The surface that this binder covered on AcnR, an HTH-type transcriptional repressor from Tsukamurella, was a largely hydrophobic patch of helices and loops, rich in valine, leucine and proline and edged with a few aspartates. The binder was a 76-residue minibinder with three helices.

Target sequence: MSGPARRPGRRTGSPDTKAEILAAARTAFARGGMAGTTVRAVAEAAGVDSALVHHYFGTKQQLYLAALAIPVDPEVVRAPLREAPLDDAARALLRALLTMWDGPLRDVGVAVIRTNLGGDGDPAIVRGFLLEIALAELIGRMDDGPGDGLLRANLVVAQVFGLLVSRYVVGFEPLASLSADAVVDLAAPPLQRVITGPLHPPACD

Starting binder sequence: SRIEEKKERIIELLKEILPLVEEDGNPKNIGTFTGRFFFGAIAVYSPNASEKYLERLVESLEDFKAFLEEEIKEAQ

Backbone model:
């Protein structure tokens, strides 16, 4: 790859063109996240046709993954979420998370949370990726007609994140010392309610 | 197994990279590490991660570690 190719107008398919599309994508996703970015906007910023962006990178999700430069297999993330029965998804999710957080990566995970909460990182693009790419399958399954699957996913993330921070980062007692099984038993019912229950409680009778 | 060996290597690399990222201090590298931690941890605990995918993750982590080591060396 030779030096930069900053030119007005459309570019033909060359190695510099692919790299320029990718640079434009990184900027766009950093500013607006997955939801605030379109393939068309990336193509315009790179001076190419949208068809060329699709040719090089495929879907918007594949472009986003390429812009992050993270080797991700979307099925590794999505398959467990798709395979779990929705009626039992809260217990399955919490069991998986607590197994992970009680394992050998606990201290690394705590450090990652502290760094991102302390404002030392730029976590927005990774958090947006997680929500919009990793949880997309669950969002679709939780959507019960009025388009509320994304709101349900937000509430799931809020409850899970709050639990993880409280138990592992802050260490609130007695929560931090409970067994993983006890935590799942206590936390799964309220979490399951946001997954499959009514978002709008019944009116008082 | 070769899959379990690669999973153990990913865990080891994530632990080794953490202090390098903390020393480096660059927000972009912290962000890069955050993503690699997240997807590395998911892959380690997933029954569905192929050996080829795990190998690519190991290589990505090794490359990132070497990059940070060079950044830290050059920052003196």
């Amino acid at each position: 790859m030779s030096g930069p190719a900053r030119r007005p107008g459309r570019r033909t398919g060359s190695p510099d063109t692919k790299a320029e599309i990718l640079a434009a994508a990184r900027t766009a996703f950093a500013r607006g996240g997955m939801a605030g970015t379109t393939v068309r906007a990336v193509a315009e910023a790179a001076g190419v046709d949208s068809a060329l962006v699709h040719h090089y990178f495929g879907t918007k999700q594949q472009l986003y993954l390429a812009a992050l430069a993270i080797p991700v297999d979307p099925e590794v993330v999505r398959a467990p979420l798709r395979e779990a029965p929705l009626d039992d998804a809260a217990r399955a999710l919490l069991r998986a998370l607590l197994t992970m957080w009680d394992g050998p990566l606990r201290d690394v995970g705590v450090a990652v949370i502290r760094t991102n909460l302390g404002g030392d990182g730029d976590p927005a693009i990774v958090r947006g990726f997680l929500l919009e790419i990793a949880l997309a399958e669950l969002i679709g399954r939780m959507d019960d007609g009025p388009g509320d699957g994304l709101l349900r996913a937000n509430l799931v993330v809020a409850q899970v994140f709050g639990l993880l921070v409280s138990r592992y980062v802050v260490g609130f007692e007695p929560l931090a010392s409970l067994s993983a099984d006890a935590v799942v038993d206590l936390a799964a019912p309220p979490l399951q309610r946001v997954i499959t229950g009514p978002l709008h409680p019944p009116a008082c009778d | 197994s070769r899959i379990e060996e690669k999973k153990e290597r990913i865990i080891e690399l994530l632990k080794e990279i953490l202090p390098l990222v903390e020393e480096d201090g660059n927000p972009k590298n912290i962000g890069t590490f955050t993503g690699r931690f997240f997807f590395g941890a998911i892959a380690v605990y997933s029954p569905n991660a192929s050996e080829k995918y795990l190998e690519r993750l190991v290589e990505s982590l090794e490359d990132f570690k070497a990059f940070l080591e060079e950044e830290i060396k050059e920052a003196q």

Every structure and every effect on binding described here came from a prediction model, so they are plausible estimates rather than measurements.

At the start, the binder's first helix lay against the target's P104, L105, V108 and A111. Its second helix ran through the middle of the site, presenting several aromatic side chains, and its third covered the target loop around P71. Each design was made from the current lead, meaning the best design so far, and compared with it.

The first design carried S46E, in a binder loop where the serine only grazed the target's V76. The substitution was predicted to be severely damaging, and the starting sequence remained the lead. The model could no longer place the binder with confidence. A long, charged glutamate may have been hard to accommodate beside a hydrophobic valine, a reminder that a residue with little contact can still have little room.

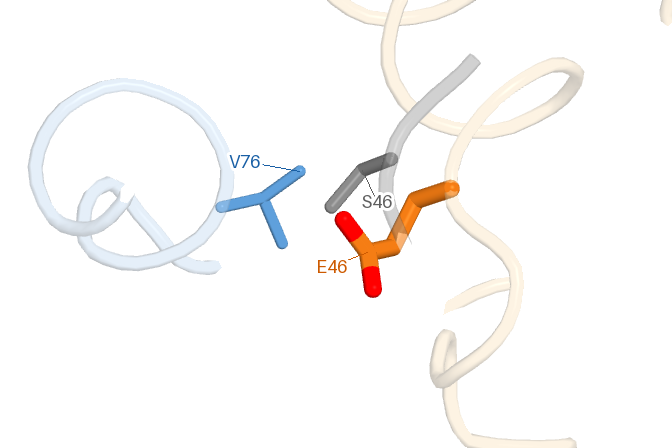
S46E beside the target's V76, with the old side chain in gray, the new one in orange and the target in blue. Each close-up shows one of several predicted models, with close polar atoms joined by dashes; the text goes by what most predictions agree on, which may be fewer bonds.

Next came F37I/Y53F/L57M. The binder's F37 had rested on the target's L105, V108, G109 and V112. Its Y53 had covered P71, V72, D73 and V76 while hydrogen bonding to the P71 backbone, and its L57 had also touched P71. This design ranked far lower and was dropped. No reliable complex emerged. Removing a central aromatic ring and the tyrosine hydroxyl could both have been costly, but the three effects could not be separated.

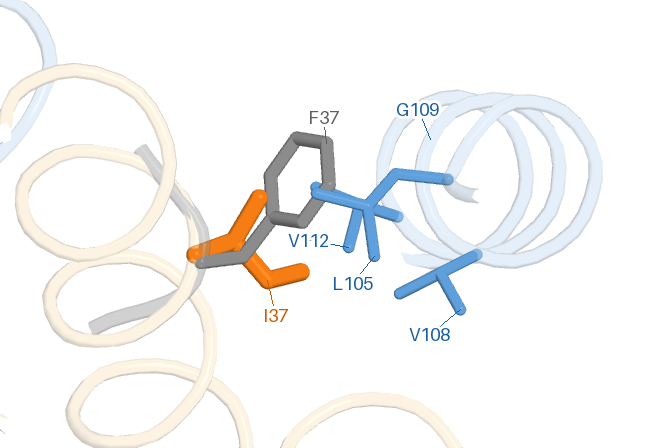
F37I overlaid on the lead's pose, with the target's L105, V108, G109 and V112.

In L18N/P27T/I42Y, the binder's leucine had contacted the target's V108 and A111, the proline had skirted D120 through D122, and the isoleucine had brushed V76 and V77. The result was expected to be a weaker binder and was not kept. Y42 reached the target's V76, V77 and F129 and hydrogen bonded to the V77 backbone, but N18 lost A111, and the binder's K15 lost its hydrogen bond to P104. Losses along the first helix may have outweighed the tyrosine's new contacts.

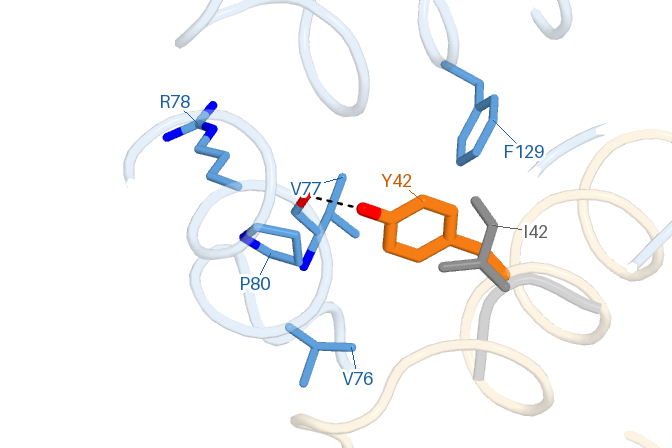
I42Y with the target's V76, V77, R78, P80 and F129.

A43V enlarged a second-helix alanine that had made only glancing contact with the target's V76. It scored far below the current lead and was discarded. With no dependable placement to inspect, crowding was a reasonable guess: valine branches close to the backbone, and it also favors helices less than alanine does.

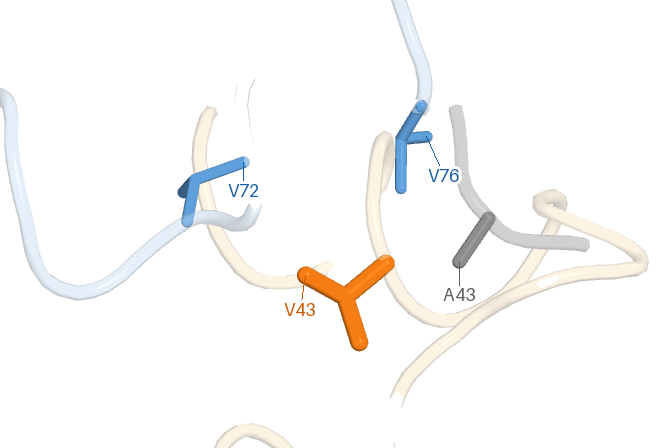
A43V near the target's V72 and V76.

I30T altered a second-helix residue that had lain against the target's T115, D120 and G121. It was predicted to boost binding, and this design became the current lead. Of those partners, the threonine retained only T115. A smaller, less hydrophobic side chain probably suited this polar edge of the site better than isoleucine had.

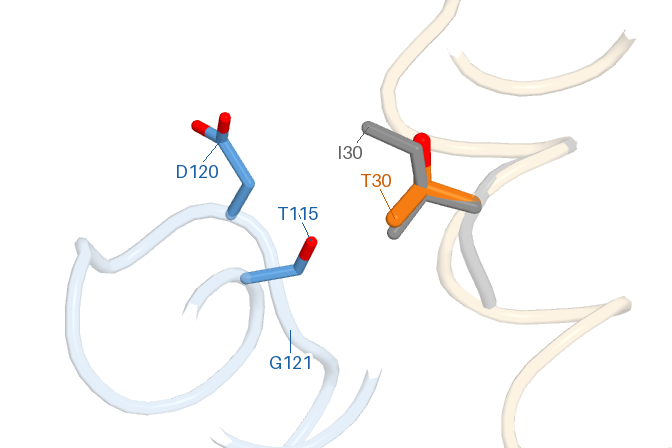
I30T with the target's T115, D120 and G121.

On that background came F33W/F39M. The binder's F33 had touched the target's V108 and V112, and its F39 had sat among L65, I70, V72 and F129. The pair was predicted to be tolerated, ranking about level with the lead, which stayed in place. W33 kept both valines, while M39 exchanged L65 for V77. Both replacements were sizeable and hydrophobic, which presumably let them do much the same work.

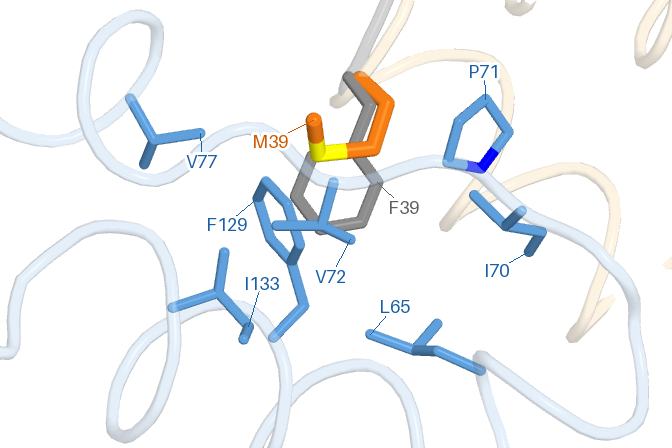
F39M among target residues including L65, I70, V72, V77 and F129.

R36Y/I42A changed two second-helix residues. In the current lead, the arginine lay against the target's I70, and the isoleucine against V77 and F129. The design ranked higher, and both substitutions were carried forward. Y36 stayed on I70, while A42 made little contact. The binder's S46 gained a hydrogen bond to the target's V76 backbone and its F38 reached V126, although its F37 lost L105. The alanine may have let the neighboring loop settle closer, and a ring may have suited I70 better than a charged chain, but neither was tested alone.

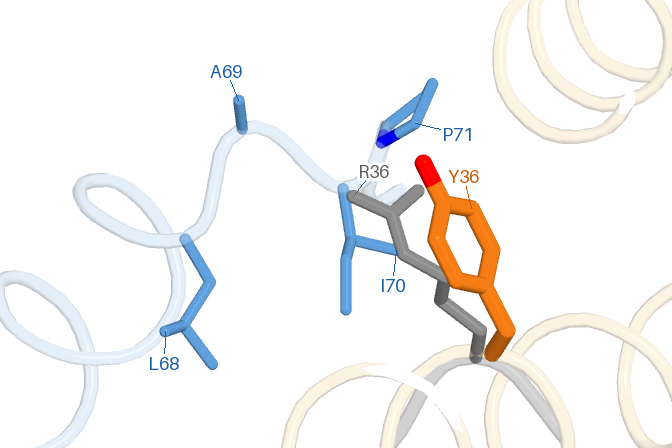
R36Y beside the target's L68, A69, I70 and P71.

The following design, F39Q/Y45W, replaced a phenylalanine that had contacted the target's I70, V72, F129 and I133, and a tyrosine that had covered T99 and M100. It was predicted to diminish binding and was set aside. W45 kept M100 and found P80, L81 and A96, but Q39 scarcely engaged the target, and the binder's A41 lost M100. Since methionine had been accepted at position 39, a polar amide facing this hydrophobic cluster was a likely cost, though the tryptophan may have contributed.

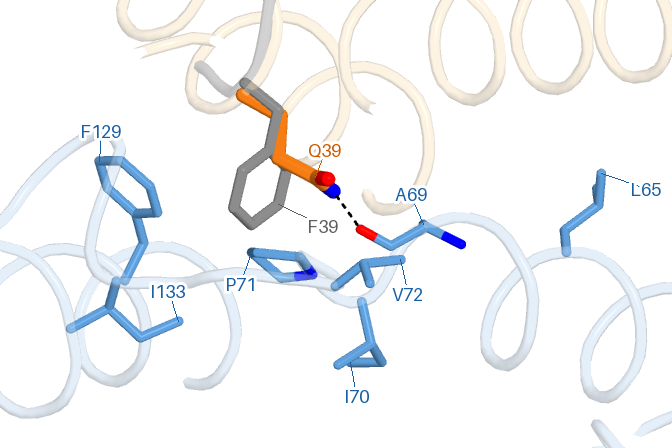
F39Q with target residues including I70, V72, F129 and I133.

T34H/Y53W involved two hydrogen-bonding residues of the binder. T34 had touched the target's V112 and bonded to N116, while Y53 had bonded to the P71 backbone and covered P71, V72, D73 and V76. This design scored below the current lead, which was retained. H34 bonded to T115 instead, and W53 lost both the backbone bond and V76. The larger residues apparently matched the local geometry less well, although either could have been responsible.

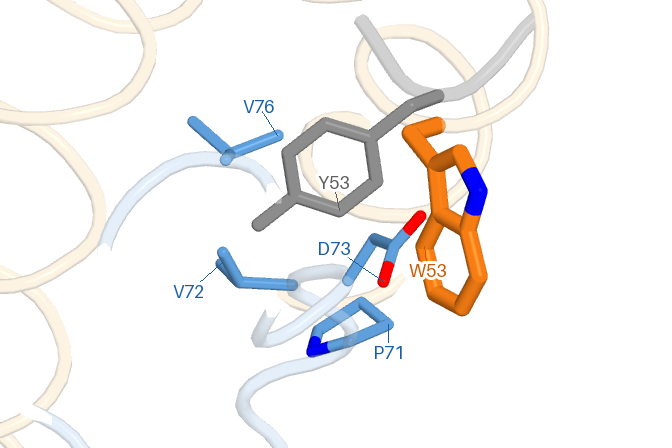
Y53W against the target's P71, V72, D73 and V76.

In K15R/F38N/A42S, the binder's lysine had hydrogen bonded to the target's P104 backbone, the phenylalanine had rested on V126 and F129, and the alanine had sat just within reach of V76, V77 and F129. The combination was predicted to be highly damaging and went no further. The binder's position became uncertain. Swapping an aromatic ring for a small polar amide against hydrophobic residues seemed the likeliest cause, though not an isolated one.

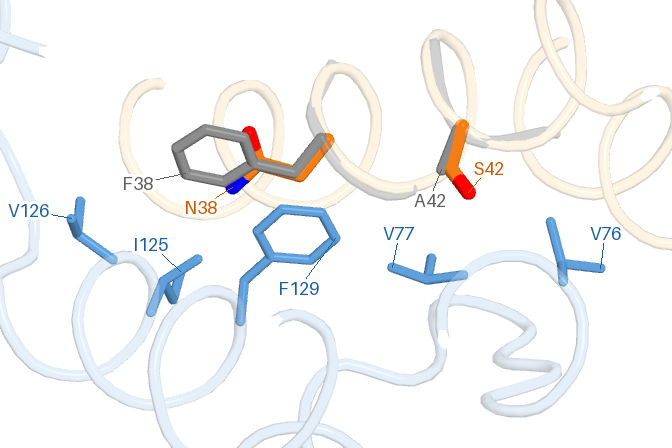
A42S and F38N overlaid on the lead's pose, with the target's V76, V77, I125, V126 and F129.

T30P/Y36F/L57Q changed binder residues that had contacted the target's T115, I70 and P71, respectively. The set was predicted to be advantageous and became the current lead. P30 touched D120, F36 remained on I70, and Q57 kept its contact with P71 while adding a hydrogen bond to that residue's backbone. The new bond may have helped, and proline is often comfortable near the start of a helix, but the gain could only be assigned to the three together.

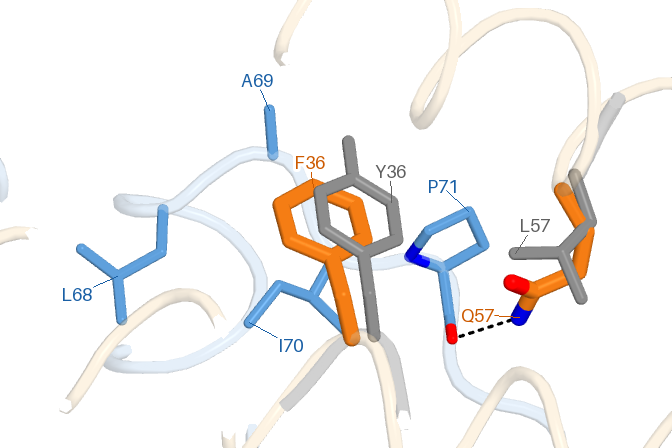
Y36F and L57Q with the target's L68, A69, I70 and P71.

Y53M was then tried alone. By now the binder's tyrosine hydrogen bonded to the target backbone at both P71 and D73, besides covering those residues, V72 and V76. The variant was expected to be a much weaker binder and was rejected. Methionine touched only P71 and V72 and made neither bond, suggesting that hydrophobic bulk alone was insufficient here.

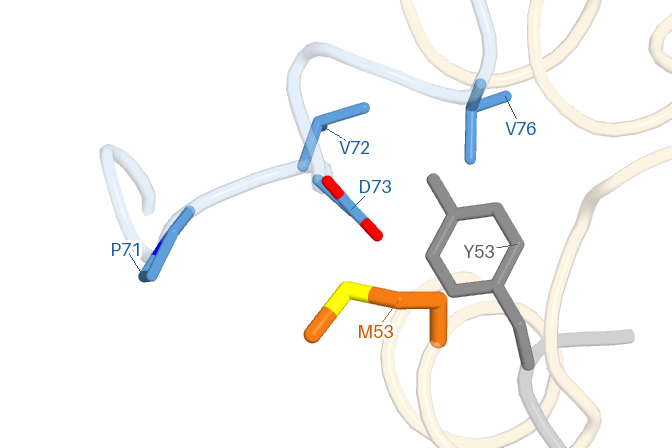
Y53M beside the target's P71, V72, D73 and V76.

Y53R replaced the same tyrosine, with its two backbone bonds and broad coverage of the loop. This design ranked far below the current lead, so tyrosine stayed. Arginine formed a salt bridge with the target's D73 but gave up P71, V72 and V76. The binder's S46 also lost its bond to V76, and its R56 left P71. The charge pair evidently could not make up for the ring and hydroxyl.

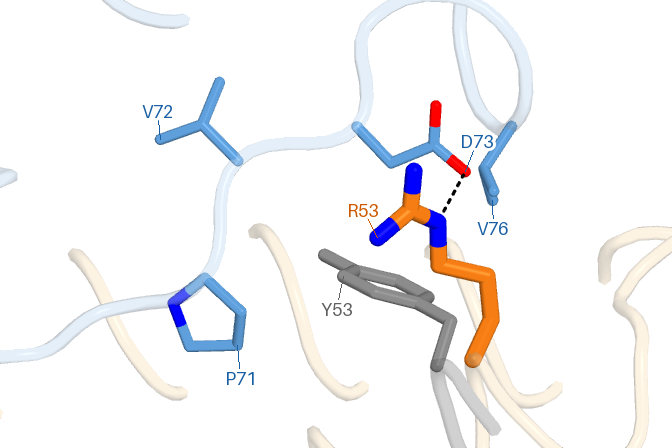
Y53R with the target's P71, V72, D73 and V76.

F39I/Y45F altered a phenylalanine then nestled among the target's L65, I70, V72, V77, F129 and I133, and the tyrosine on T99 and M100. The pair was predicted to diminish binding sharply and was not adopted. The model found no convincing arrangement of the two proteins. Isoleucine may have lacked the reach of phenylalanine or methionine, although a role for the missing Y45 hydroxyl could not be excluded.

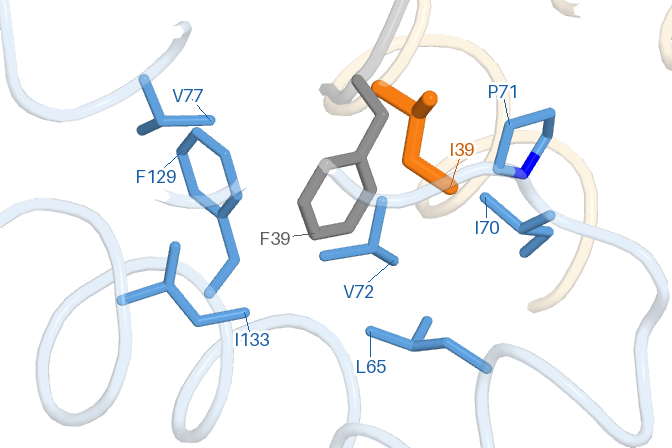
F39I overlaid on the lead's pose, among target residues including L65, I70, V72, V77, F129 and I133.

L18F/P30N/Y53I spanned all three binder helices. The leucine had touched the target's V108 and A111, the proline D120, and the tyrosine P71 through D73 and V76. The design scored far below the lead and was abandoned. It yielded no trustworthy contacts to examine. Given the single substitutions at position 53, losing that tyrosine was probably enough to explain the result, leaving the other two changes unjudged.

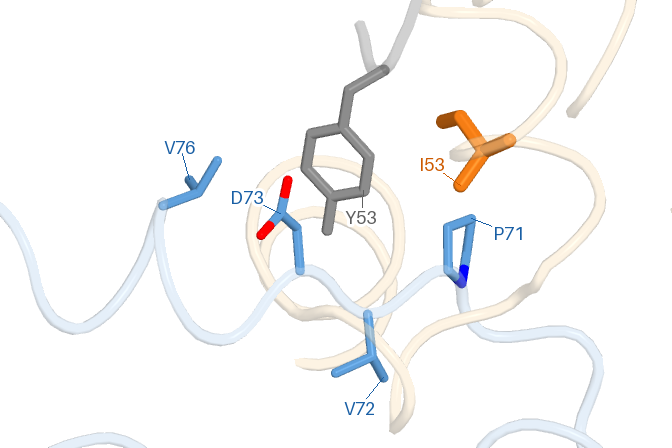
Y53I overlaid on the lead's pose, with the target's P71, V72, D73 and V76.

In L14E/A42I, the binder's leucine had rested on the target's L105, and its alanine on V77. This was expected to be a far weaker binder, and the lead was unchanged. Its position on the target could not be resolved. Isoleucine had occupied position 42 in earlier designs that still docked, so suspicion fell more on placing a charged glutamate against L105, though both may have mattered.

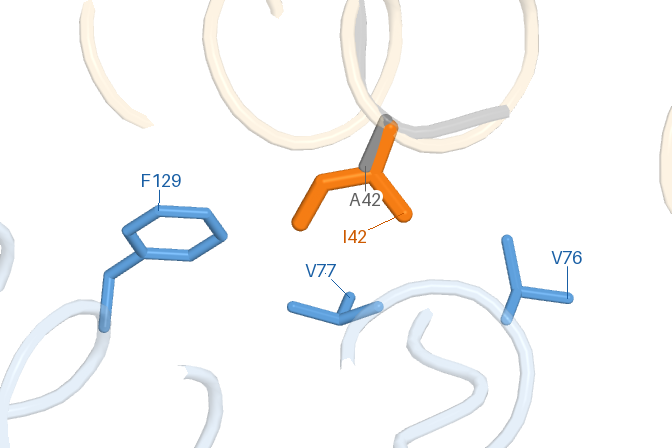
A42I overlaid on the lead's pose, with the target's V76, V77 and F129.

The best design overall was therefore the one produced by T30P/Y36F/L57Q, which differed from the start by I30P/R36F/I42A/L57Q. It ranked far above the starting binder, and its interface was predicted with confidence.

Final binder sequence: SRIEEKKERIIELLKEILPLVEEDGNPKNPGTFTGFFFFGAAAVYSPNASEKYLERQVESLEDFKAFLEEEIKEAQ

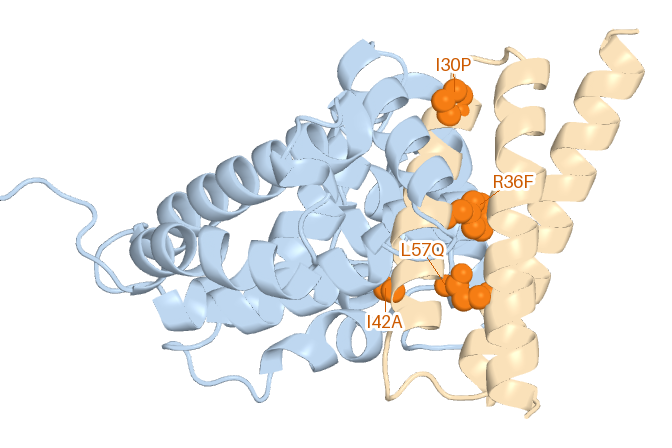
The final complex, with the target in pale blue, the binder in pale orange and the side chains that differ from the start as orange spheres.

Against this target, the predictions favored a hydrophobic, largely aromatic central helix. The binder's F33 and F37 covered the target's V108 and V112, F36 met I70, F38 met I125, V126 and F129, F39 filled the cluster around V72, and Y45 covered T99 and M100. Tryptophan at 33 together with methionine at 39 was acceptable. On the first helix, I11, L14 and L18 supplied nonpolar contacts from the target's P104 to A111.

Around that core, the favored designs hydrogen bonded to the target's backbone through S46, Y53, Q57 and S60, and to its N116 through T34. Tyrosine at 53 was the clearest preference, since every design replacing it ranked lower. The predictions also favored compact residues at binder positions 30, 42, 43 and 46. They argued against extra bulk at 43 and glutamate at 46 and, less directly, against polar or charged side chains at 14, 18, 38 and 39, or isoleucine in place of the rings at 37 and 39.